Interviewer: The target is a DUF4304 domain-containing protein from Herbaspirillum: MSTFGQKRTFDSPNRGLKMPSLPTRSSQLIGDVITLGPAPLLKSLGFRKKGHHFFRASKDATCHVRFQSSQWNSPDRSSFTLNLWTYLPALAIANGEVIIVEPAKQIFAHCGTRIGHLLPQQEDYWWQISDPSEVPQIADEVRSAVEKYAIPYLEKAVTLQGISELSGYFPGVGCFPTRSKANALRLLGREQEAVAVEHALEVQKKAGASGLGR

The starting nanobody, numbered sequentially along its chain, is: QVQLQESGGGLVQPGGSLRLSCAASGDTYYPARMGWYRQAPGHQRELVAVKYLFGSPIYTESVKGRFTISRDNARKMVYLQMNSLKPEDTAVYYCNAGYNRRSGGPVERYDYWGQGTQVTVSS

Designer: Every structure and binding outcome we discuss is a computed prediction, not a measurement.

Interviewer: Should I expect the binder changes Y52T and G105Y to boost binding?

Designer: No, expect a large decline. The binder's Y52, in CDR2, rests against target Q137 and E141, while its G105, in CDR3, grazes target W72. The variant has no reliable pose. Threonine may be too short, or the new tyrosine too bulky.

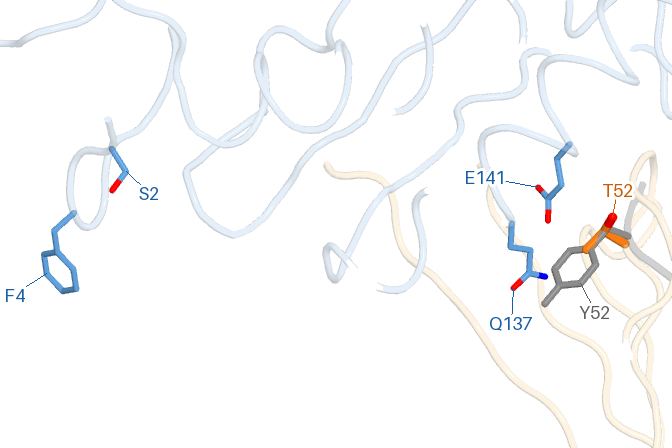
Y52T near target Q137 and E141, with the old side chain gray, the new one orange and target residues blue. Dashes in these pictures mark polar contacts in a single prediction; only those that persist from model to model count as bonds in the text.

Interviewer: I only have budget for variants that improve binding. Does R33G with E108I qualify?

Designer: It doesn't; predicted binding goes down. R33 in CDR1 has no stable contact, but E108 in CDR3 forms a salt bridge with target R77. Isoleucine cannot replace that charge, a plausible cost, though the variant's placement is uncertain.

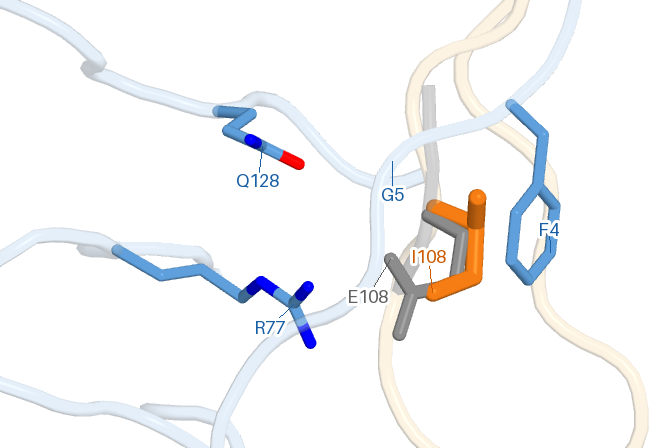
E108I with target R77 and Q128.

Interviewer: What's the effect of G55K with I58V on binding?

Designer: Negative, as predicted. In CDR2, G55 skims target D140, E141 and S144, and I58 leans on target Q137. Lysine might lack room despite the acidic neighbours, but without a dependable pose that is a guess.

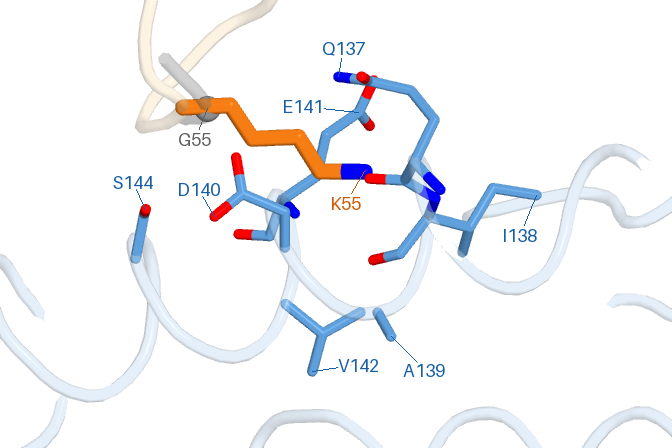
G55K, overlaid on the reference pose, near target D140, E141 and S144.

Interviewer: Should I expect a boost from A32N and G104D?

Designer: No, expect a decline. A32 in CDR1 sits against target Y125, and G104 in CDR3 brushes target W72. These polar replacements may fit poorly there, though the variant cannot be placed with confidence.

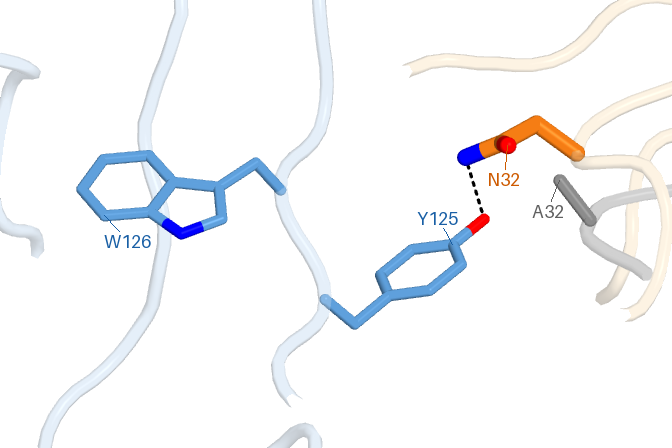
A32N with target Y125 and W126.

Interviewer: Does V107R with D111L earn a place in my budget?

Designer: It doesn't; predicted binding falls sharply, with no trustworthy pose. In CDR3, V107 nestles against target S79, W126 and Q128, whereas D111 has no lasting contact. I suspect a long, charged arginine fits valine's site badly, but either change could be responsible.

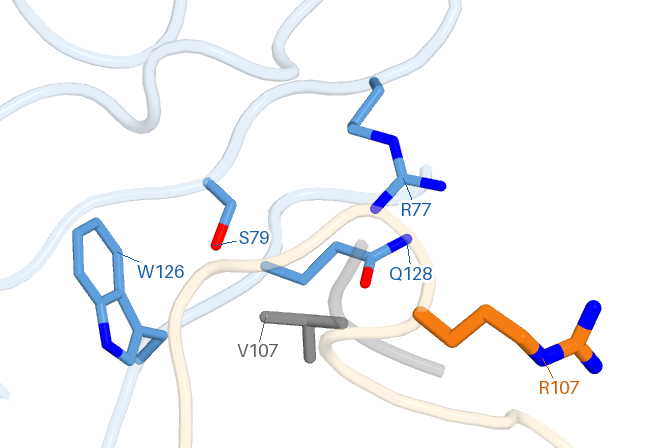
V107R among target S79, W126 and Q128.

Interviewer: What do R33F and P106S do?

Designer: Neutral, by prediction, so the starting design remains the reference. Binder position 33 still makes no stable contact. In CDR3, serine keeps proline's contact with target W72 but loses target R77. The pose shifts: binder Y52 and the G55 backbone gain hydrogen bonds to target E134 and E141 respectively, while binder A32 leaves target Y125. Gains and losses may cancel.

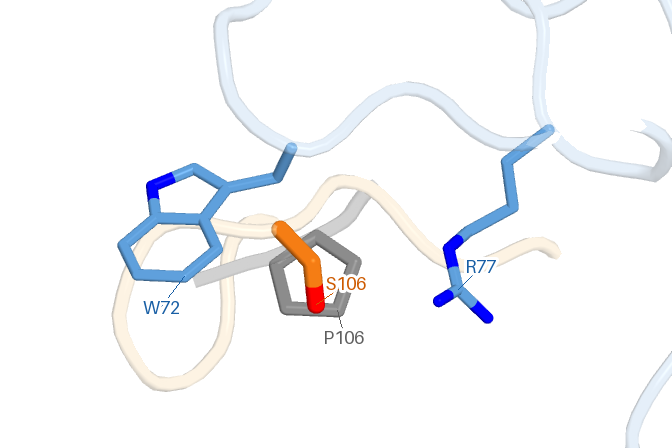
P106S with target W72 and R77.

Interviewer: Should I expect A32R and F54Y to boost binding?

Designer: Yes, a boost is predicted, and this becomes the reference. Binder position 32 trades packing against target Y125 for a salt bridge with E141 on the target's helix. In CDR2, tyrosine keeps phenylalanine's target partners: L119, Y125, W127, E141, A145 and Y149. The pose moves, and binder N100 gains a hydrogen bond to the backbone of target W126. The charge pairing is a likely contributor, though it isn't isolated.

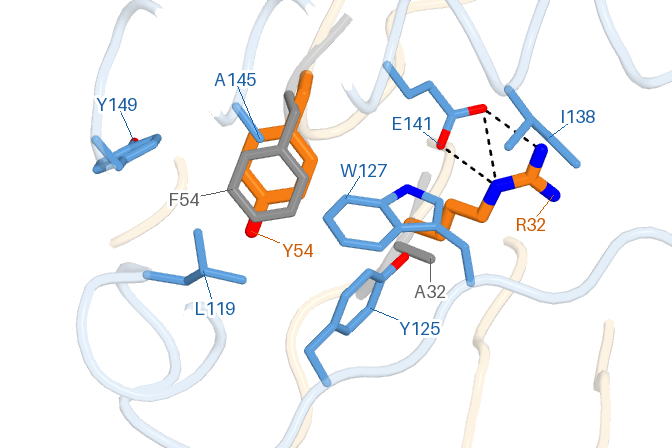
F54Y and A32R with target L119, Y125, W127, E141 and Y149.

Interviewer: Does Y54L with R102N qualify for my budget?

Designer: It qualifies; predicted binding goes up, and both changes carry forward. Binder L54 retains target L119, E141, A145 and Y149, so this largely hydrophobic patch apparently needs no ring. In CDR3, R102 lies close to target R114. Asparagine removes that probable repulsion, keeps the packing against target W126 and hydrogen-bonds to its backbone, as binder N100 stops doing so. In the shifted pose, binder L53 meets target P120, and the backbones of binder G104 and V107 bond to target W72 and Q128 respectively.

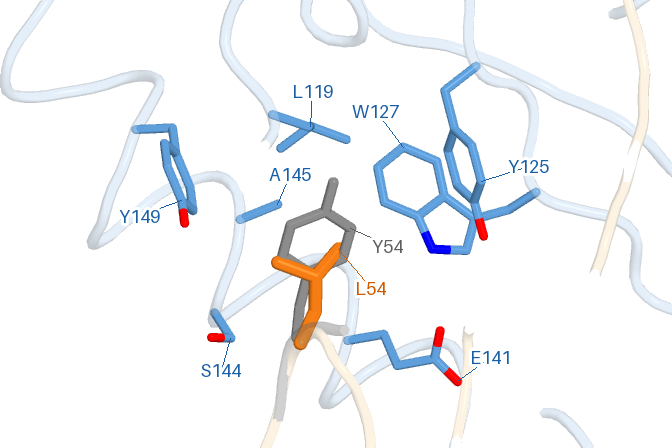
Y54L among target L119, E141, A145 and Y149.

Interviewer: What's the effect of L54H with V107H?

Designer: Negative, and the predicted drop is large. Binder L54 occupies that hydrophobic patch, and binder V107 holds target Q128 through packing and a backbone hydrogen bond. The more polar histidine may suit one or both sites poorly, but no convincing pose emerges to show how.

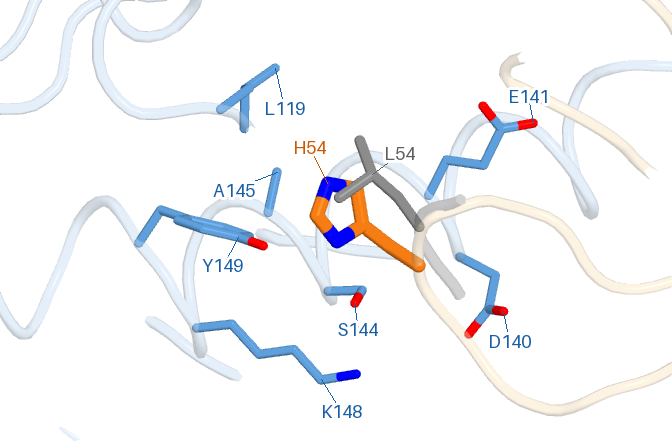
L54H, overlaid on the reference pose, near target L119, E141, A145 and Y149.

Interviewer: Should I expect better binding from I58V and N100L?

Designer: No, expect essentially no change, and the reference stays. Binder position 58 still only grazes target Q137, and position 100 goes from brushing target Y125 to brushing Y125 through Q128. Binder L54 gains target W127, but binder N102 and G104 lose their hydrogen bonds. Tolerance of I58V here hints that G55K caused the earlier decline, although the background differs.

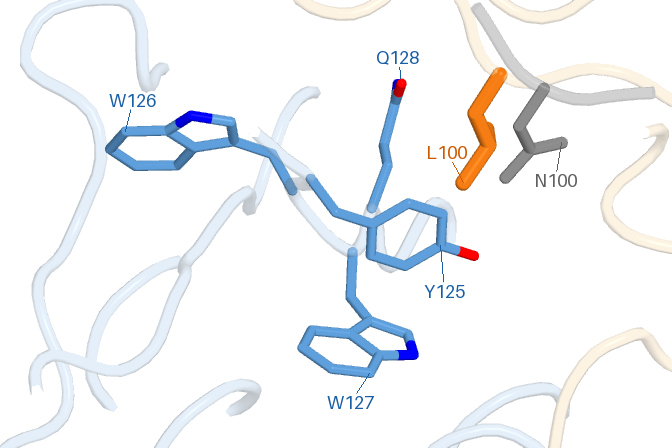
N100L alongside target Y125, W126, W127 and Q128.

Interviewer: Is Y30L with P106R worth my budget?

Designer: It is; modelled binding rises, making this the reference. In CDR1, leucine keeps tyrosine's packing against target P120 and Q121 and the backbone hydrogen bond to Q121. Binder R106 keeps target W72 but loses target R77. Binder L54 gains target W127, and the binder's G105 backbone bonds to target S70, while hydrogen bonds from binder Y29 to target E123 and binder V107 to target Q128 disappear. This mixed exchange doesn't clearly explain the gain.

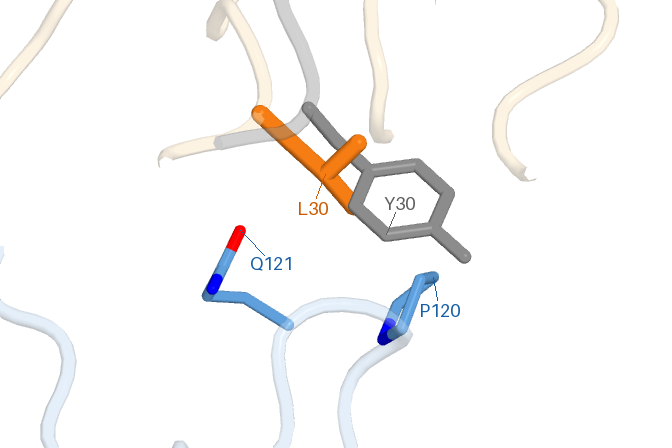
Y30L with target P120 and Q121.

Interviewer: And the effect of L30A with V107Y?

Designer: Negative, strongly so in the prediction. Binder A30 loses leucine's hold on target P120 and Q121, now scarcely reaching Q121. Binder Y107 keeps target Q128 but loses W126, and the bond to target S70 goes too. Alanine may be too small, tyrosine too large, or both.

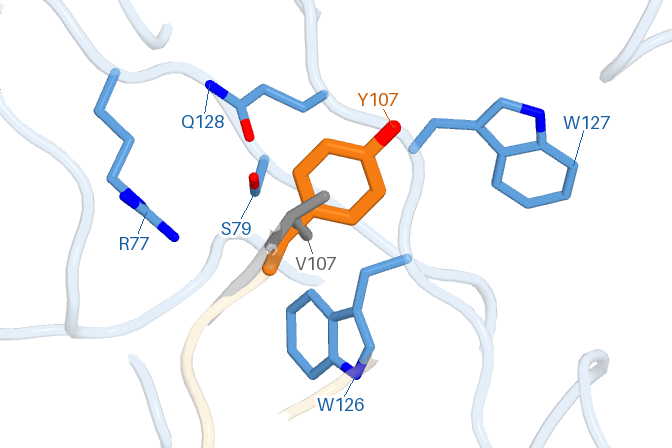
V107Y near target S79, W126 and Q128.

Interviewer: Should I expect T28S and V107P to boost binding?

Designer: Yes, expect a boost, and both join the reference. Position 28 in CDR1 only skims target Q121 either way. Binder P107 keeps valine's contact with target W126 and exchanges Q128 for S79. Binder N100 gains a hydrogen bond to target Y125, and binder N102 settles against target D124. Compact, rigid proline may hold CDR3 in a useful shape, though T28S could contribute.

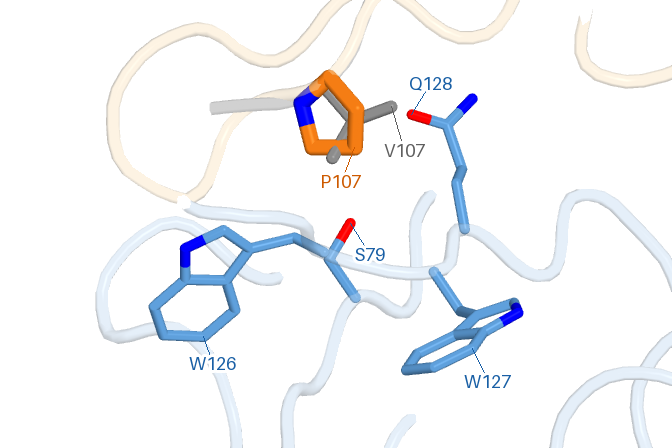
V107P near target S79, W126 and Q128.

Interviewer: Does L30Y with N102G qualify as an improvement?

Designer: It doesn't; predicted binding is flat, so the reference stands. Binder Y30 keeps target P120 and the backbone bond to Q121, but no longer packs against Q121. Binder G102 gives up asparagine's packing against target D124 and Y125 and its bond to the D124 backbone, and binder L54 loses target W127 and A145. New contacts may compensate: binder N100 rests on target Y125, and the binder's G104 backbone bonds to target D124.

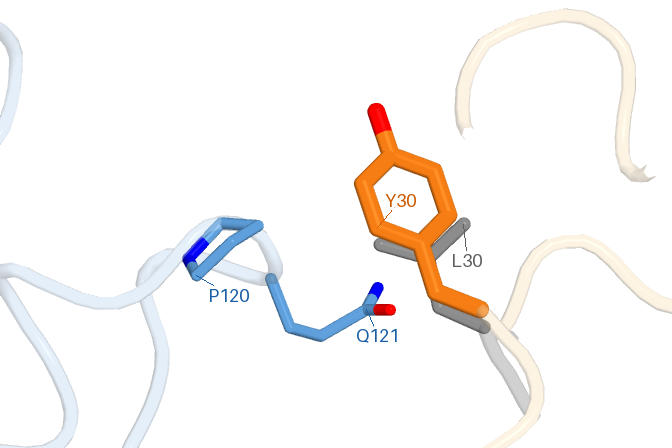
L30Y with target P120 and Q121.

Interviewer: What's the effect of Y52R with I58Y?

Designer: Negative, by a wide predicted margin. Binder R52 keeps tyrosine's partners and adds salt bridges to target E134 and E141, a hydrogen bond to Q137 and packing against I138. Binder Y58 rests on target Q137, which isoleucine only grazes. But the pose shifts, and despite further gains, binder Y29 and L30 lose their packing on the target's P120–Q121 loop. Extra contacts on the helix may come at that loop's expense.

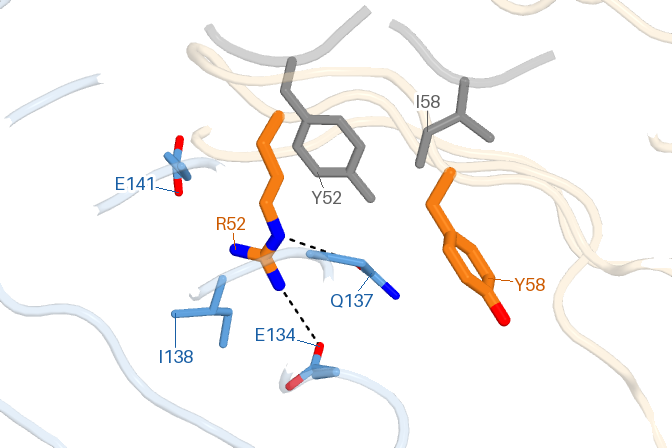
Y52R and I58Y with target E134, Q137, I138 and E141.

Interviewer: Which design comes out best overall?

Designer: The one carrying T28S, Y30L, A32R, F54L, R102N, P106R and V107P. It is predicted to bind far better than the start, with a confidently modelled interface: QVQLQESGGGLVQPGGSLRLSCAASGDSYLPRRMGWYRQAPGHQRELVAVKYLLGSPIYTESVKGRFTISRDNARKMVYLQMNSLKPEDTAVYYCNAGYNRNSGGRPERYDYWGQGTQVTVSS

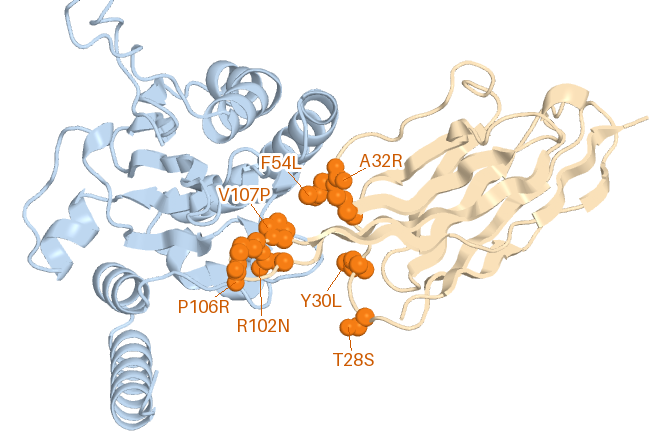
The whole final complex, with the target pale blue, the binder pale orange and side chains that differ from the start as orange spheres.

Interviewer: What does this target want from a binder?

Designer: Along the target's helix, the predictions favor binder R32 pairing with target E141, binder Y52 against target Q137, and a hydrophobic residue such as leucine at binder position 54, among target L119, W127, A145 and Y149. Leucine or tyrosine at binder position 30 covers the target's P120–Q121 loop.

In CDR3, they favor an uncharged residue at 102, given the nearby target R114, and a compact, nonpolar one such as proline at 107, against target S79 and W126. Binder position 106 meets target W72 with varied side chains, and binder R109 pairs with target E134.

They disfavor bulky residues at binder position 107, histidine at 54, alanine at 30, and threonine or arginine at 52. Each of those comes paired with another change, so the individual warnings are inferences.